Substitutions in a minibinder against an LEA-2 domain protein

The target is a late embryogenesis abundant protein LEA-2 subgroup domain-containing protein from the Bacteroidota/Chlorobiota group.

Target sequence: MIYKYLSIILIILYGCKPIEPVNFIEITDAKINRSKNNELFISAQIILENPNKVKITINKVDVDIYVENTVIVSIEDDNPRELIESAESTLDIEGEVNLKNLEDFLNKKGLAIILGNDDVSLKFIGKIEAKAYGIKDEININYTIDSIKGLIK

Starting binder: RLIRRIRIVERAIARVRRARRILSEILEILREIERQDRSRNRRSRRRRRERRRLIRSIRRQLDIYERIERILERILRILERELEEQLIEAGIQI

Every structure and binding outcome here is computed, not measured.

1. Binder L23 rests against target L106, while binder E50 grazes target L99. How do L23A and E50M fare against the starting design, the first baseline? Result: The mutant underperforms badly in silico. M50 meets target L99 and K100, but A23 holds no contact, suggesting that shortening the leucine removes useful hydrophobic packing.

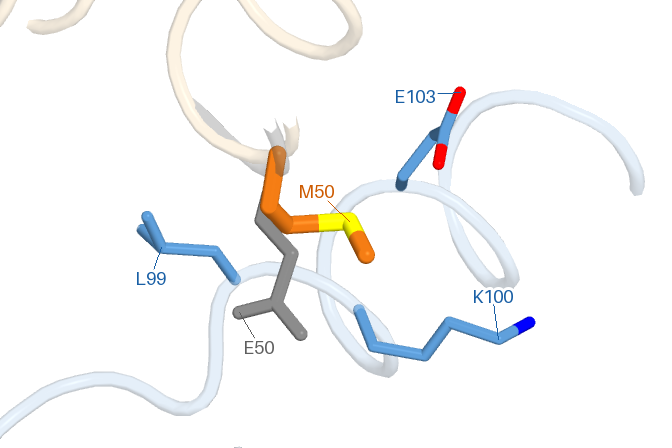
E50M near target L99, K100 and E103, with the old side chain gray, the new one orange and target residues blue. These views use one predicted model apiece and draw its polar contacts as dashes; the text counts only contacts that most of the models share.

2. What follows from D37Y and R51F, where the old residues brush target N38 and L99, respectively? Result: This pair underperforms in silico. Y37 hydrogen-bonds to target E39, and F51 lies against E39 and L99. These added contacts do not explain the decline.

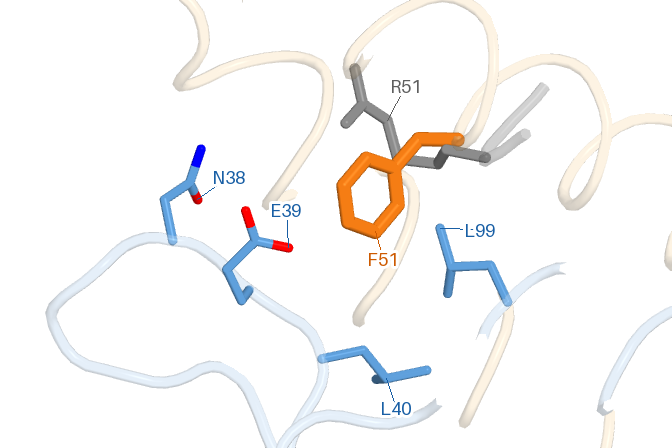
R51F near target N38, E39, L40 and L99.

3. Binder I29 touches target I32, N33, R34 and L40, and binder R47 forms salt bridges with target E39 and E96. Binder V16 and R60 skim target I114 and N107. What do V16R, I29W, R47E and R60H do? Result: In silico, the mutant underperforms by a wide margin. The pose changes, W29 meets target I32, L40, L102 and I152, and R16 and H60 hold no contact. E47 loses the salt bridges and approaches the like-charged target D104, so charge reversal and tryptophan's bulk are both suspects.

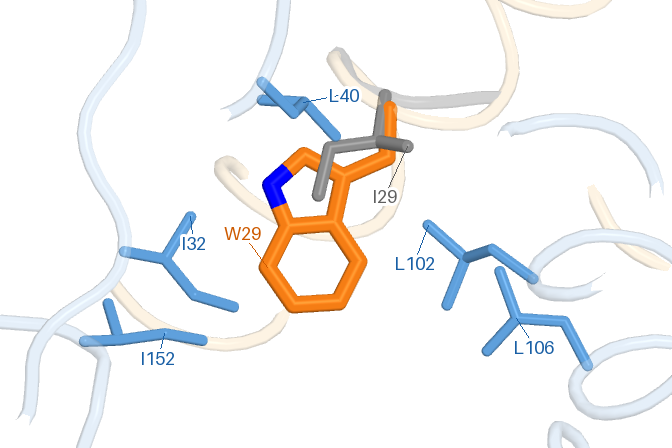
I29W near target I32, L40, L102 and I152, with the old binder overlaid on the new pose.

4. Binder E32 leans on target R34, and binder Q36 grazes target R34 and N38. What happens with E32L and Q36L? Result: The mutant heavily underperforms in silico. L32 shifts to target N38, and L36 only brushes N38 and L99. Removing an acid beside the target's arginine may be costly.

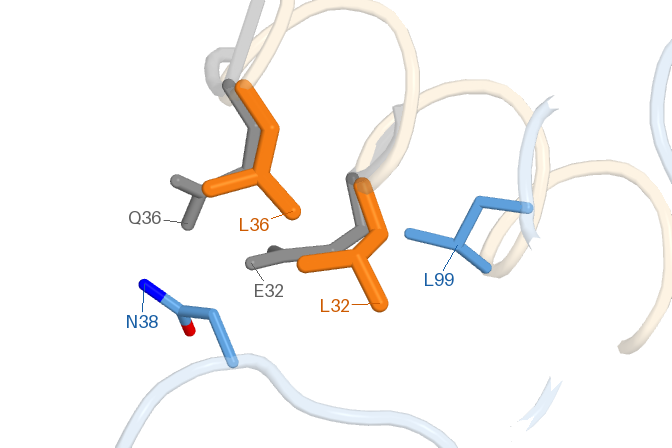
E32L and Q36L near target N38 and L99, with the old binder overlaid on the new pose.

5. Binder L30 skims target L40, while binder I33 contacts target R34 and N38 through L40. How do L30W and I33V compare? Result: They underperform severely in silico. No reliable binding arrangement emerges. Tryptophan may be too large here, though the substitutions are not separated.

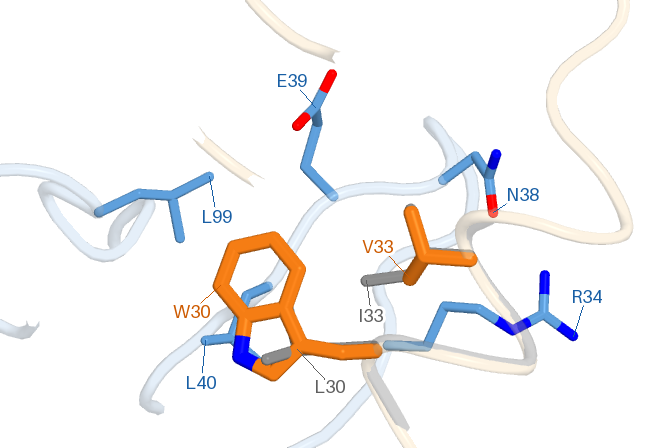
I33V and L30W near target R34, N38 and L40, with the mutant overlaid on the earlier pose.

6. What about R21H and D37N, whose old side chains lightly touch target I152 and N38, respectively? Result: The mutant roughly matches the baseline in silico and is not kept. H21 settles against target I152 and N37 still grazes N38, so neither original charge seems essential.

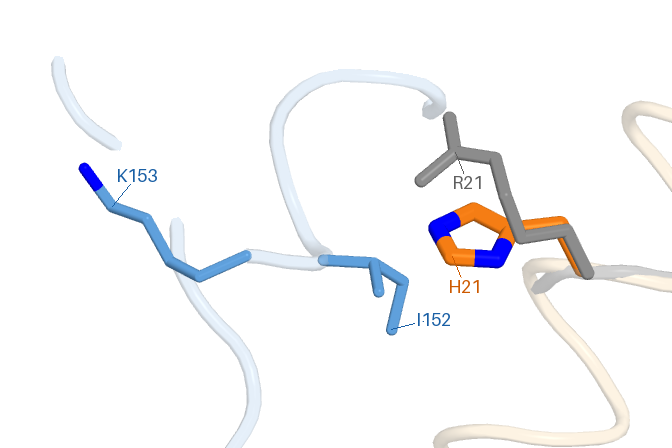
R21H near target I152 and K153.

7. Binder R15 hydrogen-bonds to the target backbone at I114, N117 and D118 and pairs with D119. Binder E32 touches target R34, while binder Q61 and Y65 bond to the target backbone at L106 and G110. What comes of R15Q, E32Y, Q61I and Y65L? Result: The combination underperforms drastically in silico. The model cannot place it with confidence, perhaps because so many polar contacts change together.

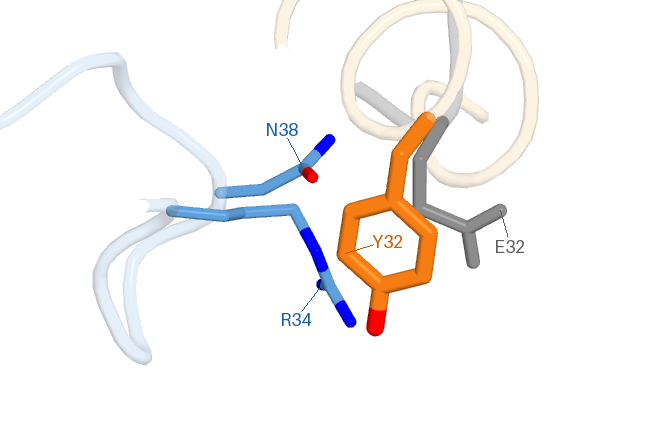
E32Y near target R34 and N38, with the mutant overlaid on the earlier pose.

8. Binder R15 grips the target loop at N117 to D119, and binder R53 pairs with target E103. Binder Q36 grazes target R34 and N38, and binder R60 grazes target N107. How do R15T, Q36N, R53Q and R60N perform? Result: In silico they underperform. N36 makes a backbone hydrogen bond with target N38, but T15 and Q53 only skim target G116 and E103, and N60 has no lasting contact. Threonine is probably too short to hold the loop.

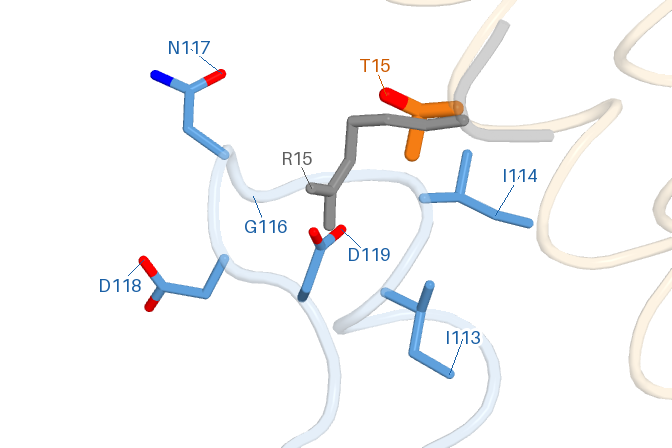
R15T near target I114, G116, N117, D118 and D119.

9. What if L23A and R47M replace the residues touching target L106 and the target acids E39 and E96? Result: The mutant underperforms in silico. A23 again loses contact, M47 turns to target L99, and binder R43 takes over the salt bridge to target E96. The setback shared with mutant 1 suggests that L23 matters, without isolating it.

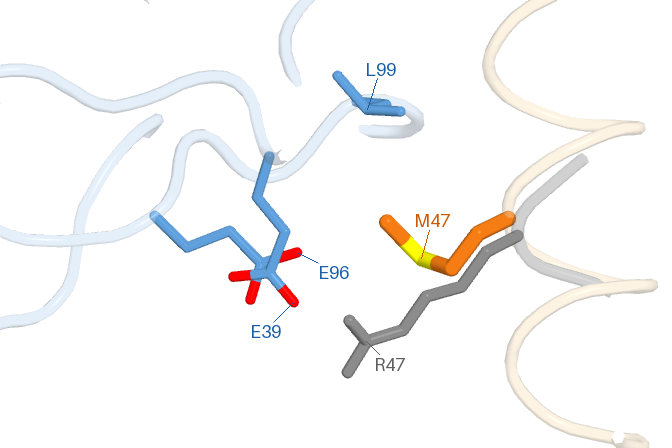
R47M near target E39, E96 and L99.

10. Binder A12 has no regular partner, and binder S57 hydrogen-bonds to target N107. What is the effect of A12K and S57V? Result: The mutant outperforms the start in silico and becomes the baseline. V57 nestles against target E103, L106 and N107, while K12 brushes target L115 to N117. Added nonpolar packing may outweigh the lost hydrogen bond, though lysine could also contribute.

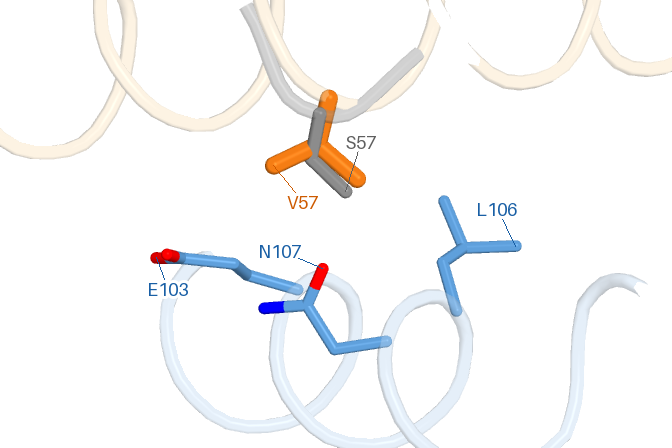
S57V near target E103, L106 and N107.

11. Binder R15 holds target G116, N117 and D119, and binder Q36 skims target R34 and N38. Binder R53 pairs with target E103, and binder I68 touches target I114. What do R15K, Q36L, R53M and I68F bring? Result: The mutant about ties in silico, so the baseline stands. K15 bonds to the target backbone at I113, G116 and D118, apparently substituting for arginine. L36 meets target R34, F68 keeps I114, and M53 gives up its salt bridge. This tolerance of Q36L points toward E32L in mutant 4.

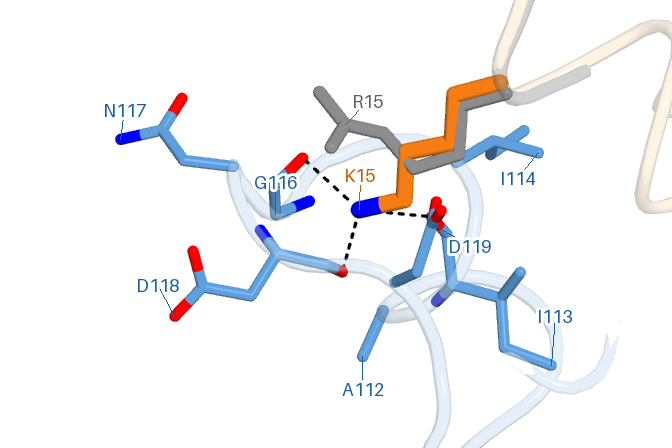
R15K near target I113, G116, D118 and D119.

12. Binder R18 contacts target D119 and I152, and binder A19 grazes target I113 and I114. Binder I33 touches target R34 and N38 through L40, and binder Q61 bonds to the target's L106 backbone. How do R18T, A19F, I33A and Q61F fare? Result: Together they outperform the baseline in silico, and all are carried forward. F19 reaches target I113, I114, V120 and I148, while F61 covers target L106, N107 and G110. T18 touches target K149, A33 retains only N38, and K12 gains hydrogen bonds to target L115 through N117. The rings plausibly bury more hydrophobic surface, but no substitution earns sole credit.

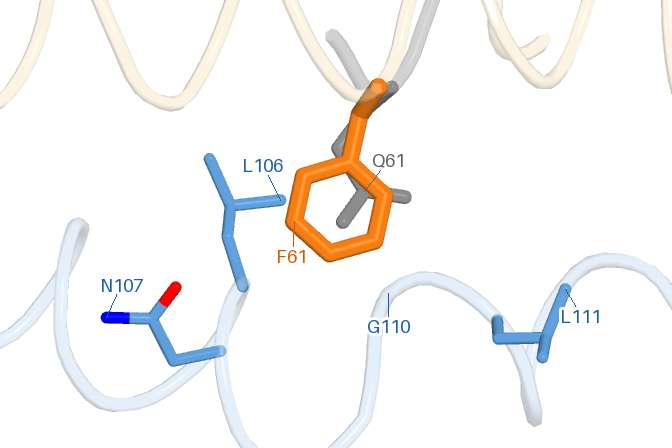
Q61F near target L106, N107, G110 and L111.

13. Binder F19 lies against target I113, I114, V120 and I148, and binder Y65 touches target I114 and bonds to the G110 backbone. What follows from F19S and Y65L? Result: This mutant underperforms in silico. Each new residue retains only target I114, so lost ring packing, the lost hydrogen bond or both may be responsible.

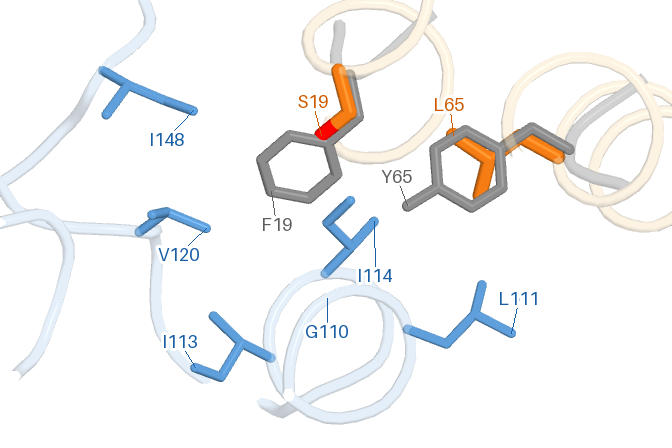
F19S and Y65L near target G110, I113, I114, V120 and I148.

14. Binder R15 bonds to the target backbone at I113, G116 and D118. Binder I22 touches target I148 and I152, I29 touches target R34 and L40, and F61 covers target L106, N107 and G110. What happens with R15W, I22F, I29W and F61Q? Result: The set underperforms in silico. W15 keeps the bond to target I113 but leaves the loop, F22 trades target I148 for I32, W29 adds target N33, and Q61 contacts only target L106. Weaker loop anchoring and the missing ring at 61 are plausible causes.

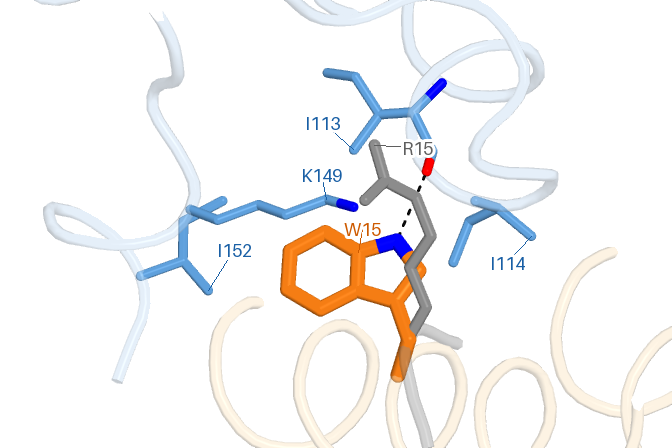
R15W near target I113, I114, K149 and I152, with the old binder overlaid on the new pose.

15. Binder F19 and I22 share target I148, binder A33 touches target N38, and binder F61 lies over target L106, N107 and G110. How do F19M, I22L, A33I and F61W compare? Result: In silico they draw level, leaving the baseline unchanged. M19 retains only target I113, but L22 adds target L151, I33 regains its earlier partners, and W61 adds target L111 and a hydrogen bond to N107. Gains and losses may cancel.

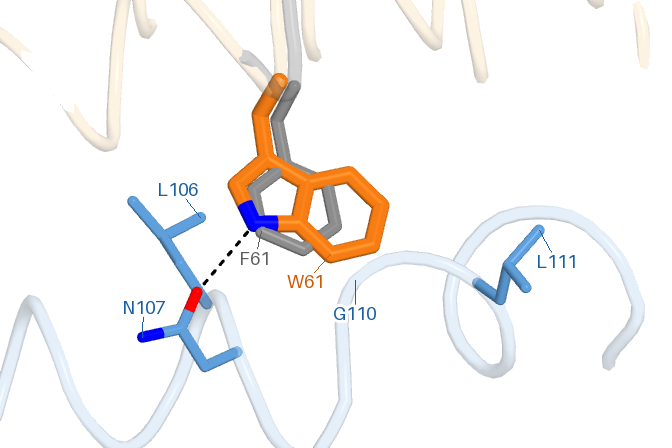
F61W near target L106, N107, G110 and L111.

16. Binder A14 has no steady partner, and binder E25 touches target I152. What do A14E and E25K do? Result: The mutant is about even with the baseline in silico and is set aside. E14 pairs with target K149, and K25 touches target I32 and I152. The salt bridge may be too exposed to add much.

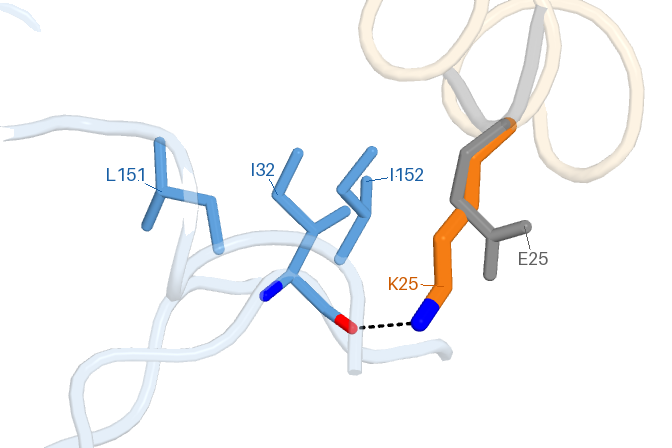
E25K near target I32, L151 and I152.

17. What about V16H and E25K, where the old residues rest on target I114 and I152, respectively? Result: The pair underperforms in silico. H16 still touches target I114, and K25 adds a hydrogen bond to the target's I32 backbone. Since mutant 16 tolerates E25K, the likelier culprit is the larger, more polar histidine, unless A14E compensates there.

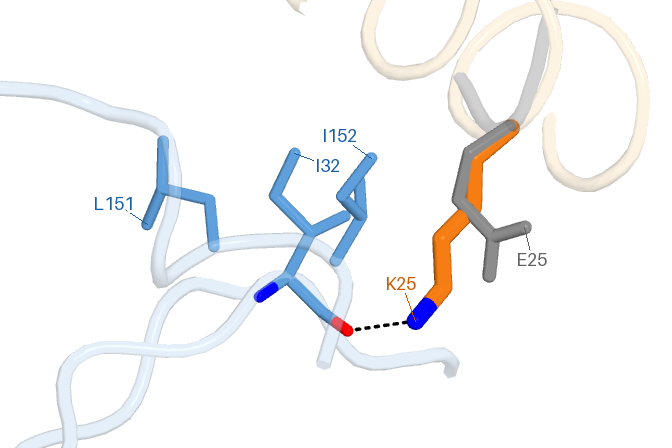
E25K near target I32, L151 and I152.

18. Binder F19 contacts target I113, I114, V120 and I148, and binder I68 touches target I114. What comes of F19M and I68L? Result: The mutant performs on a par in silico and is not adopted. M19 keeps target I113 and I114, and L68 keeps I114, suggesting that other sizable hydrophobic side chains suffice. Binder K12 loses its bonds to target G116 and N117, while binder R15 regains target D119.

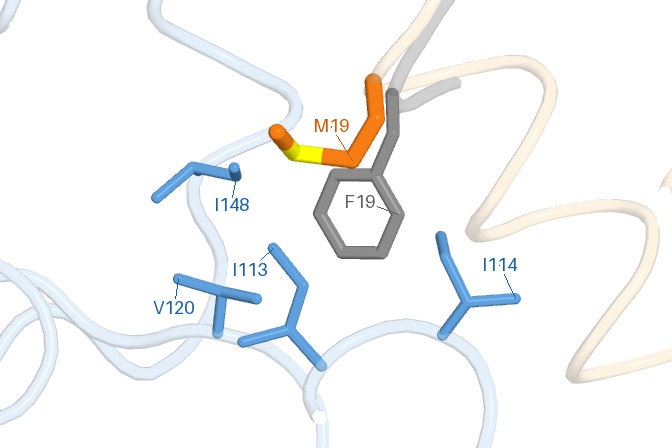
F19M near target I113, I114, V120 and I148.

The best design overall is mutant 12, carrying A12K, R18T, A19F, I33A, S57V and Q61F. It far outperforms the start in silico, with a confidently predicted interface.

Final binder: RLIRRIRIVERKIARVRTFRRILSEILEILREAERQDRSRNRRSRRRRRERRRLIRVIRRFLDIYERIERILERILRILERELEEQLIEAGIQI

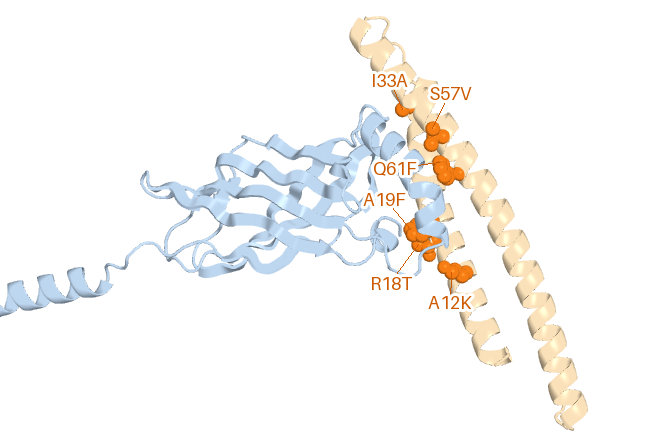
The final complex, with the target pale blue, the binder pale orange and side chains that differ from the start as orange spheres.

Although every mutant combines substitutions, the predictions favor a hydrophobic center spanning two binder helices. On the first, this means phenylalanine or methionine at 19 against target I113 and I114, valine at 16, leucine at 23 against target L106, and aliphatic residues at 22, 26, 29 and 30 facing target I148, I152, I32 and L40. On the second, L54, V57 and an aromatic ring at 61 cover the target helix from L99 to G110, with a hydrophobic residue at 68 beside target I114.

Around that center, the predictions favor arginine or lysine at binder position 15 for the target backbone from I113 to D118, R47 for target E39 and E96, Y65 for the target's G110 backbone, and retaining E32. Binder K12 is part of a gain, though its hydrogen bonds appear dispensable. The predictions argue against shrinking binder residues 19 or 23 to serine or alanine, removing the positive charge at 15 or 47, and placing tryptophan at 29 or 30 or histidine at 16.